Q: The target is agropine synthesis reductase, possibly a single domain of it: MLEPAGRVAMVSGASRGIGRAVAERLACAGYRISAGLRDPRRAPPEWHACRYDAEEAGGAEAWTAATLTEFGRIDVLVNAAGINPMARFRDSDETAFDALMTVNVKAPMRLIRAAWPTLVASGTGRIVNIASLSGKRVRNDNAGYAMAKAALVSLTQAVRREGWEHGIRATAFCPGFVETDMTAHVTKQPRALMSRPEDIAAVIETVVRLPNTASVAELLLNCRHEDML

The starting minibinder is: SEEEEYKEVIIEIFKVMARIIDIIDKMMSKTKDEKEREKLRERLEEIREINELVRKAKNVEDAEEVLKKLEKLLREVEKEMRERKKKS

The predicted pose of the binder on its target:
């Protein structure tokens, strides 16, 4: 297992939900945390918090540069920021679909691109993209969300391929329902039966600590039985 | 300001590092010879060593010394790429 001491983790979406749980778990394990937030004051004072907006040009480069001036390296990147507006394929107003592609697909791609030289230089760079079971199958009318998460799974495969010789290992983490603010409106699954963000964070800590010889390509996690998942 | 100059040098370090990595990746994609691939991996290890120096840099002068090391490495890698093109 890779030791956390001296390693630096960039975590997006760190103010709430899975991103916050991951940042907290990695901090407790001994990682130095660089949190990307729209409002840095929302991070605990012990983290290095940087202003980061997934929709702003240059945001990925600015956050990466700030992390490097503070810590001098990047070893782990967790792309946990995401949105879930309704975007049916029959909707003629594509505003929600464009936002889904920008935030859930392009923003992770831009962060990976900006951090790429340092992830290569780490020799044991780790990337976790929080996708979804919706990226593996479609079970509701939000085709836009499913398409974006499927694209993120494909991006993760490309990153795994191109990063392999550099010691970069990348994982698409595909959860079902998770007890967060994003699922506050969900009634089909009782909240007590949803996956807990802290349990997901524990799995992610394990994944990013695996040596270069033990790479997890995809991790499918469900809080309910499905015939194919 | 000195802080702005430091940040500018850090950004330039990244740009040069990215260029070196891009060249190494192109050379690695064109060869399956394990001896040549191992030499390219040694170049990646040089980048890892220089990256540790980035972490230790405390001021503009430290960062500029790191940048000089990377610029030297870039020139060496560019020369290696040119020599490979002559053999093809």
């Amino acid at each position: 297992m890779l030791e956390p001491a001296g390693r630096v983790a960039m975590v997006s979406g760190a103010s709430r939900g899975i991103g916050r749980a991951v940042a907290e778990r990695l901090a407790c394990a001994g990682y130095r945390i660089s949190a990307g937030l729209r409002d840095p004051r929302r991070a605990p004072p012990e983290w290095h918090a940087c202003r980061y907006d997934a929709e702003e040009a240059g945001g990925a480069e600015a956050w990466t540069a700030a992390t490097l001036t503070e810590f001098g390296r990047i070893d782990v990147l967790v792309n946990a920021a995401g949105i879930n507006p309704m975007a049916r394929f029959r909707d003629s107003d594509e505003t929600a679909f464009d936002a889904l592609m920008t935030v859930n697909v392009k923003a992770p791609m831009r962060l990976i691109r900006a951090a790429w030289p340092t992830l290569v230089a780490s020799g044991t760079g780790r990337i976790v993209n929080i996708a979804s079971l919706s990226g593996k199958r479609v079970r509701n009318d939000n085709a836009g969300y499913a398409m974006a998460k499927a694209a993120l799974v494909s991006l993760t495969q490309a990153v795994r391929r191109e990063g392999w010789e550099h010691g970069i290992r990348a994982t698409a983490f595909c959860p079902g329902f998770v007890e967060t603010d994003m699922t506050a409106h969900v009634t089909k699954q009782p909240r007590a039966l949803m996956s807990r963000p802290e349990d997901i964070a524990a799995v992610i800590e394990t994944v990013v600590r695996l040596p270069n010889t033990a790479s997890v390509a995809e991790l499918l996690l469900n809080c309910r039985h499905e015939d194919m998942l | 300001s000195e802080e702005e100059e430091y940040k500018e040098v850090i950004i330039e370090i990244f740009k040069v590092m990215a260029r070196i990595i891009d060249i190494i990746d192109k050379m690695m994609s064109k060869t399956k010879d394990e001896k040549e691939r191992e030499k390219l991996r040694e170049r990646l290890e040089e980048i890892r060593e220089i990256n540790e120096l980035v972490r230790k840099a405390k001021n503009v002068e430290d960062a500029e010394e790191v940048l000089k090391k990377l610029e030297k490495l870039l020139r060496e890698v560019e020369k290696e790429m040119r020599e490979r093109k002559k053999k093809s």

A: All structures and binding effects described here come from prediction, not measurement.

Q: What does I47S+V54Y do? On the binder's second helix, Ile47 only grazes the target's Ala121, and Val54 its Gly72.

A: Predicted affinity decreases, so the starting design remains the template, the best so far. No reliable pose emerges. Serine removes hydrophobic bulk and tyrosine may crowd the Gly72 loop, but their effects cannot be separated.

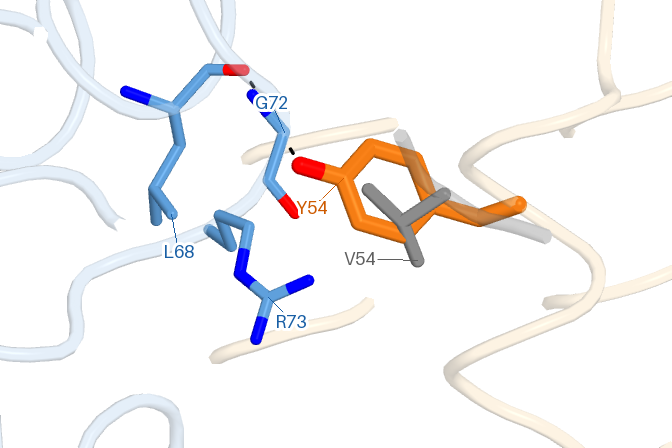
V54Y near target Leu68, Gly72 and Arg73, with the old side chain gray, the new one orange and target residues blue. Only one of the repeated predictions is pictured each time, with dashes for its possible hydrogen bonds; the text counts only contacts that most of the models share.

Q: On the first helix, Ile21 rests against target Pro117 and Val120. What about I21V?

A: The modelled interaction gets stronger, and this becomes the template. Val21 keeps the contact with Val120, while binder Ile10, Val54 and Arg55 gain packing against target Leu68, Gly72 and Arg73, respectively. The smaller side chain may let the helices settle closer.

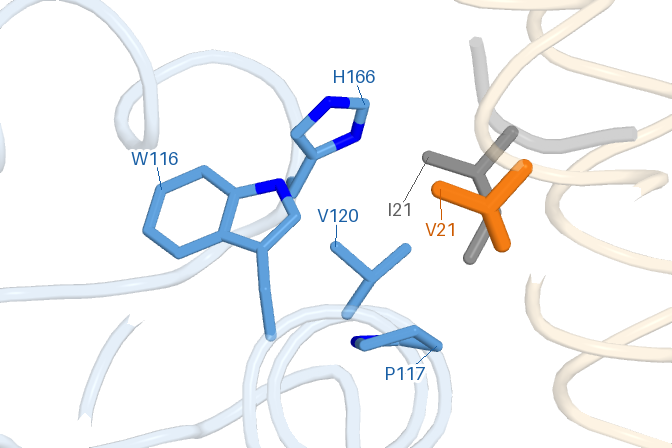
I21V beside target Trp116, Pro117, Val120 and His166.

Q: Arg55, on the second helix, lies against the target's Arg73, which is also positive. How does R55S fare?

A: It outperforms the template in silico and is carried forward. Serine still touches Arg73, so the likely benefit is relief from charge repulsion.

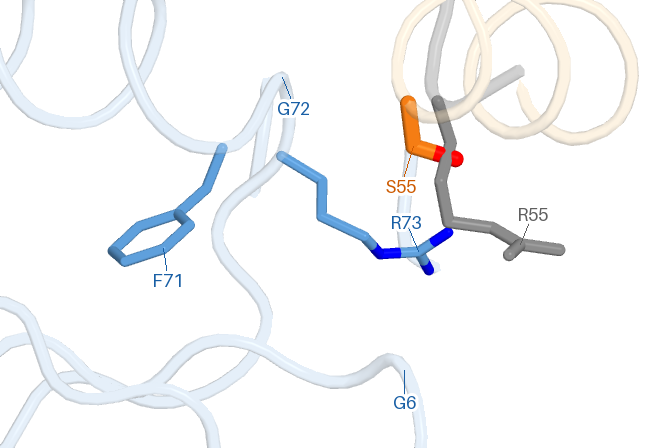
R55S with target Phe71, Gly72 and Arg73.

Q: And I11L+E76K? Ile11, on the first helix, contacts target Ala65 and Thr69; Glu76, on the third, has no lasting target contact.

A: Predicted affinity increases, and both replacements join the template. Leu11 covers the same target residues, Lys76 stays clear of the interface, and binder Arg48 loses touch with target Ala121. Leucine may suit the helix better, but the contacts do not explain the gain or show which replacement supplies it.

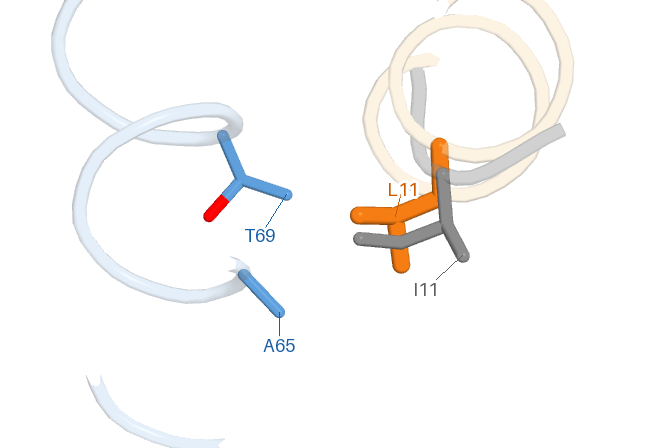
I11L facing target Ala65 and Thr69.

Q: Arg48, on the second helix, leans on Gly123 in a target loop. What happens with R48I?

A: This is expected to hurt, and the template stays. Ile48 still meets Gly123, but binder Ser55 parts from target Arg73. A stiff, branched hydrophobe may be a poor match for the loop's polar backbone.

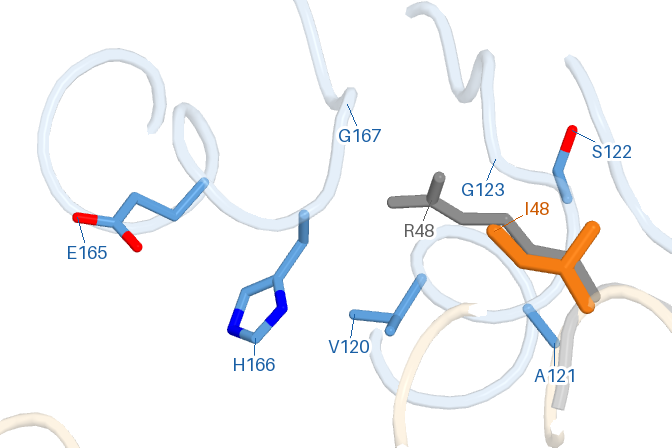
R48I near target Ala121, Ser122 and Gly123.

Q: What about R48Q, for the same arginine against target Gly123?

A: Predicted affinity is essentially unchanged, so Arg48 is retained. Glutamine touches target Ala121 as well as Gly123. The positive charge seems dispensable if the side chain remains flexible and polar.

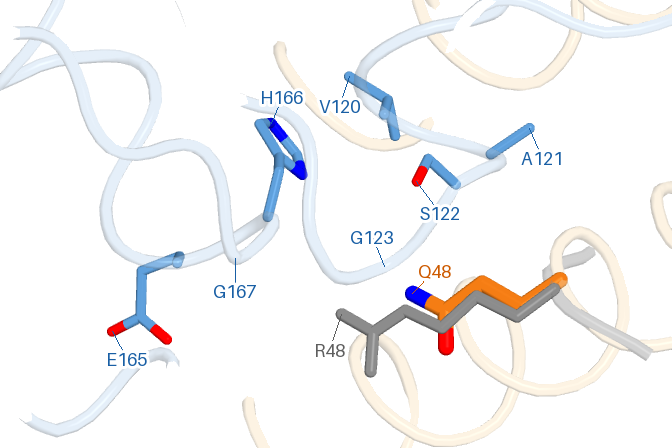
R48Q near target Ala121, Ser122 and Gly123.

Q: Asp25, on the first helix, hydrogen-bonds to target His166. What does D25Q do?

A: It strengthens the modelled interaction and enters the template. Gln25 hydrogen-bonds to target Trp116 and His166 and lies against them, although binder Leu44 loses contact with His166. Glutamine's extra reach, with an amide that can donate and accept hydrogen bonds, probably accounts for the gain.

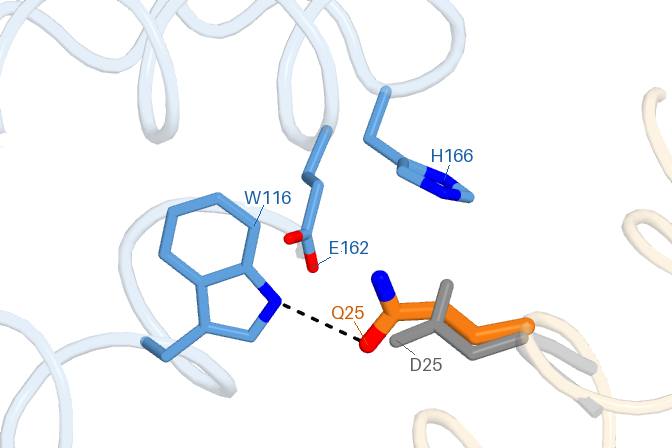
D25Q with target Trp116, Glu162 and His166.

Q: How does Y6F+L11N compare? On the first helix, Tyr6 brushes target Thr69, and Leu11 sits on Ala65 and Thr69.

A: It underperforms in silico and is set aside. Phe6 skims Thr69 as before, Asn11 hardly reaches it and leaves Ala65, and binder Ile10 also loses Thr69. A polar amide probably serves this patch less well than leucine, though Y6F may contribute.

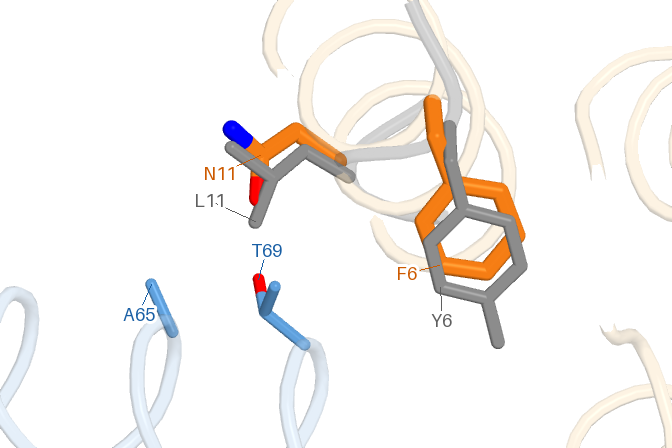
L11N and Y6F beside target Ala65 and Thr69.

Q: With Gln25 in the template, Arg48 still contacts target Gly123. What does R48I do in this background?

A: Predicted affinity decreases sharply, and the arginine stays. There is no dependable pose from which to read contacts. The direction matches the earlier result, but why the penalty is larger here is unclear.

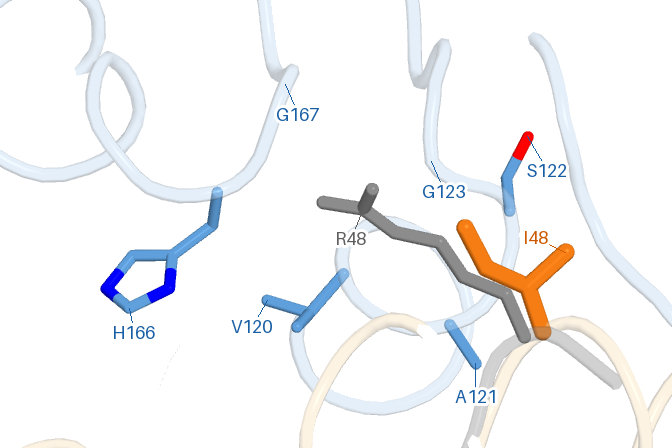
R48I laid onto the earlier design's pose, near target Val120, Ala121 and Gly123.

Q: Glu2, at the start of the first helix, makes no steady contact with the target. What about E2D?

A: The design is about level with the template in silico and is not adopted. Asp2 keeps the charge and likewise has no target partner, which fits a neutral result. Binder Leu44 regains target His166 without evident benefit.

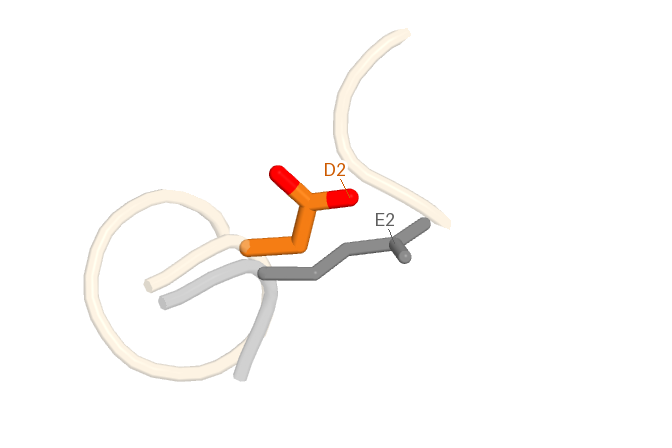
E2D, with no target residue close enough to be drawn.

Q: Phe14, on the first helix, lies against target Leu68 and Thr118. What follows from F14L?

A: The modelled interaction gets much weaker, so Phe14 remains. Leucine holds Leu68 but loses Thr118, and binder Leu11 loses target Thr69. New contacts from binder Met17 to target Pro117 and Thr118, and from binder Leu44 to target His166, do not compensate. The aromatic ring apparently spans a gap between target helices that leucine cannot fill.

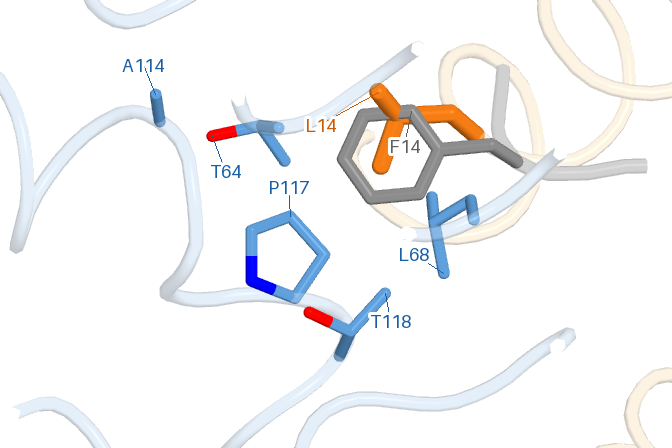
F14L among target Leu68, Pro117 and Thr118.

Q: And R37H+R48Y, on the second helix? Arg37 forms a salt bridge with target Glu165, and Arg48 touches Gly123.

A: The pair is expected to hurt greatly and is dropped. The binder has no trustworthy placement. Histidine, shorter and mostly neutral, probably gives up the salt bridge, and tyrosine may be too bulky for the loop, but neither can be singled out.

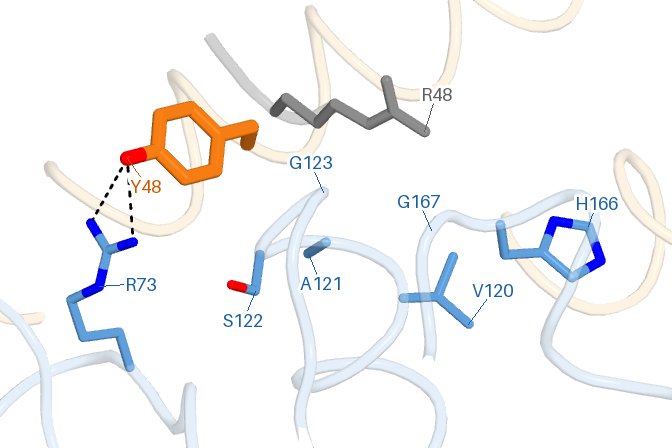
R48Y near target Ala121, Gly123 and His166.

Q: Met17 on the first helix and Asn51 on the second both contact target Ala121. What does M17W+N51E give?

A: A large drop in predicted affinity, leaving the template as it is. The pose is too uncertain to interpret. A big indole ring could crowd Ala121, or a carboxylate could be buried without a partner.

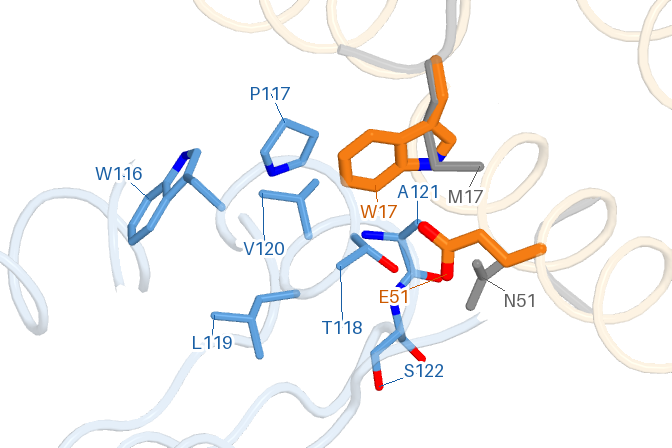
M17W and N51E laid onto the earlier design's pose, near target Pro117, Thr118 and Ala121.

Q: What about F14I+S55T? Phe14 bridges target Leu68 and Thr118, while Ser55 touches Arg73.

A: This falls far below the template in silico and is not kept. Thr55 maintains the Arg73 contact, whereas Ile14 reaches Leu68 but not Thr118. The resemblance to F14L points to the missing ring, although S55T is not tested alone.

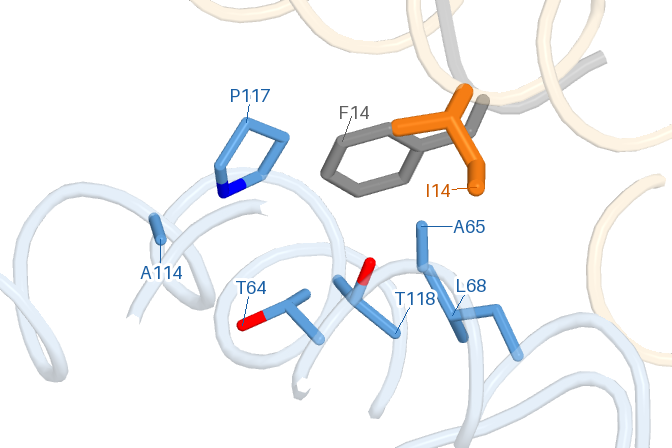
F14I among target Leu68, Pro117 and Thr118.

Q: Gln25 lies against target Trp116 and His166 and hydrogen-bonds to them. How does Q25L fare?

A: Predicted affinity decreases, so glutamine stays. Leu25 touches His166 but loses Trp116 and cannot make side-chain hydrogen bonds. Binder Met28 gains target His166, and binder Arg48 gains target Ala121 as binder Met17 loses it. Hydrophobic contact alone seems insufficient at position 25.

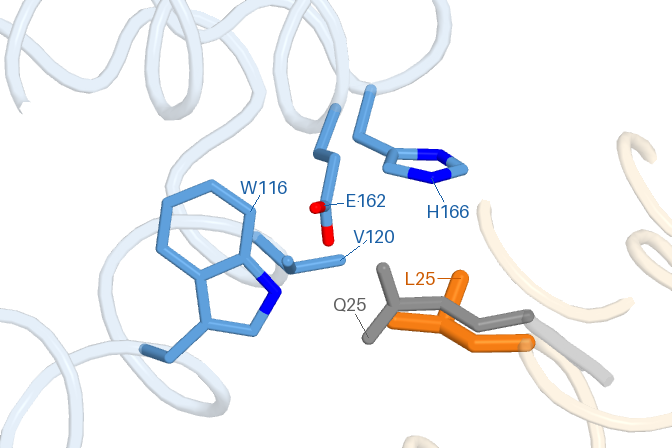
Q25L with target Trp116, Val120 and His166.

Q: Ile10, on the first helix, contacts target Leu68 and Thr69, and Asn51 contacts Ala121. What does I10W+N51L do?

A: It greatly weakens the modelled interaction and is discarded. The binder shifts, putting Trp10 on target Ala65 and Leu68, and Leu51 on Leu68. Binder Tyr6 hydrogen-bonds to target Thr69, and binder Leu11 and Phe14 meet target Glu61, while binder Lys7 and Leu11 lose their former contacts. Tryptophan's bulk or the loss of asparagine's polarity could be disrupting the fit.

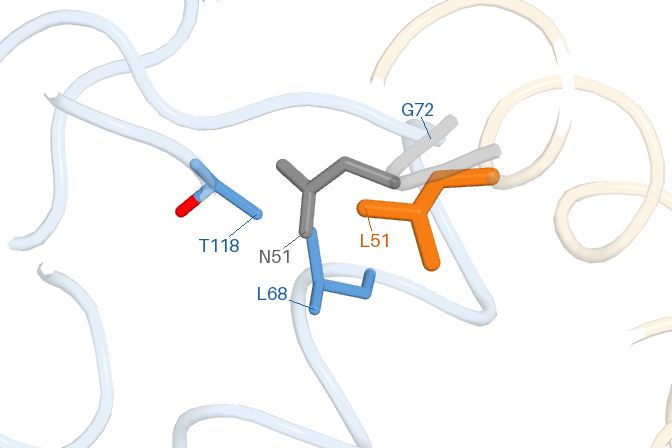
N51L with target Leu68, Gly72 and Thr118, the old binder laid onto the new pose.

Q: Leu11 rests on target Ala65 and Thr69. What about L11F?

A: It is expected to hurt, and leucine is retained. Phe11 finds no stable target contact, and binder Ile10 loses target Thr69. Together with the asparagine design, this suggests that the site needs a hydrophobe of moderate size.

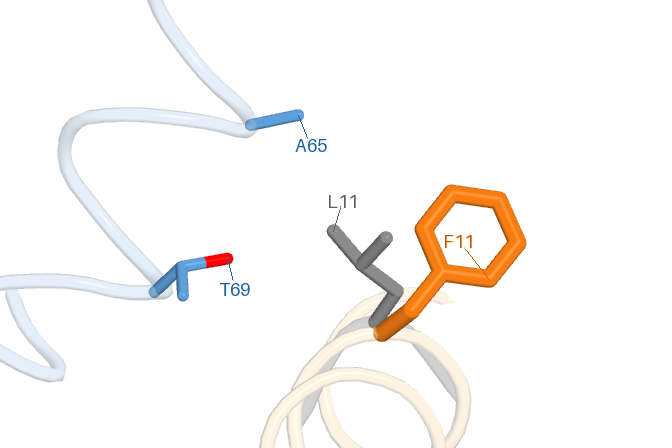
L11F facing target Ala65 and Thr69.

Q: Which design is best overall?

A: The template carrying I11L+I21V+D25Q+R55S+E76K. Its predicted affinity is far higher than the starting design's, and its interface is modelled with confidence.

Its sequence is: SEEEEYKEVILEIFKVMARIVDIIQKMMSKTKDEKEREKLRERLEEIREINELVSKAKNVEDAEEVLKKLEKLLRKVEKEMRERKKKS

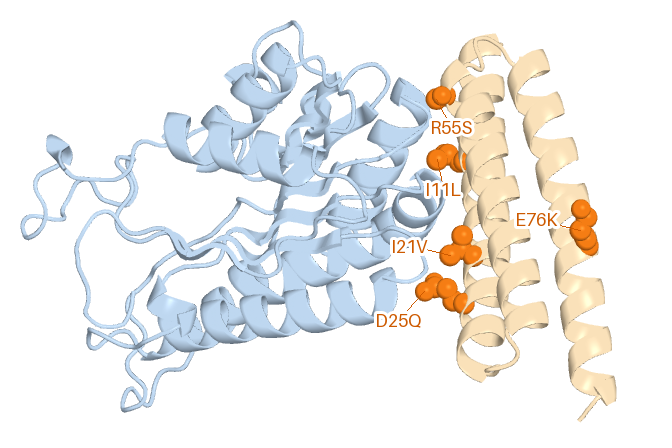
The whole final complex, with the target pale blue, the binder pale orange and side chains that differ from the start as orange spheres.

Q: What does this target want from a binder?

A: The predictions favor a closely fitted hydrophobic stripe on the binder's first helix. Aromatic Phe14 spans target Leu68 and Thr118, medium-sized Ile10 and Leu11 cover the patch around target Ala65 and Thr69, and compact Val21 sits by target Pro117 and Val120. Beyond that stripe, they favor a long polar side chain, Gln25, that hydrogen-bonds to target Trp116 and His166.

On the second helix, they favor flexible, polar arginine or glutamine at 48 and a small, neutral serine at 55. The best model also has salt bridges from binder Arg37 and Arg41 to target Glu165, and from binder Glu52 to target Arg73, though their individual worth is untested.

The predictions argue against a positive charge facing target Arg73, an aliphatic residue in place of Phe14, phenylalanine at 11, leucine at 25 and isoleucine at 48. Large aromatics at 10, 17, 48 and 54 also call for caution, but those appear only in paired replacements, so their share of the predicted losses is uncertain.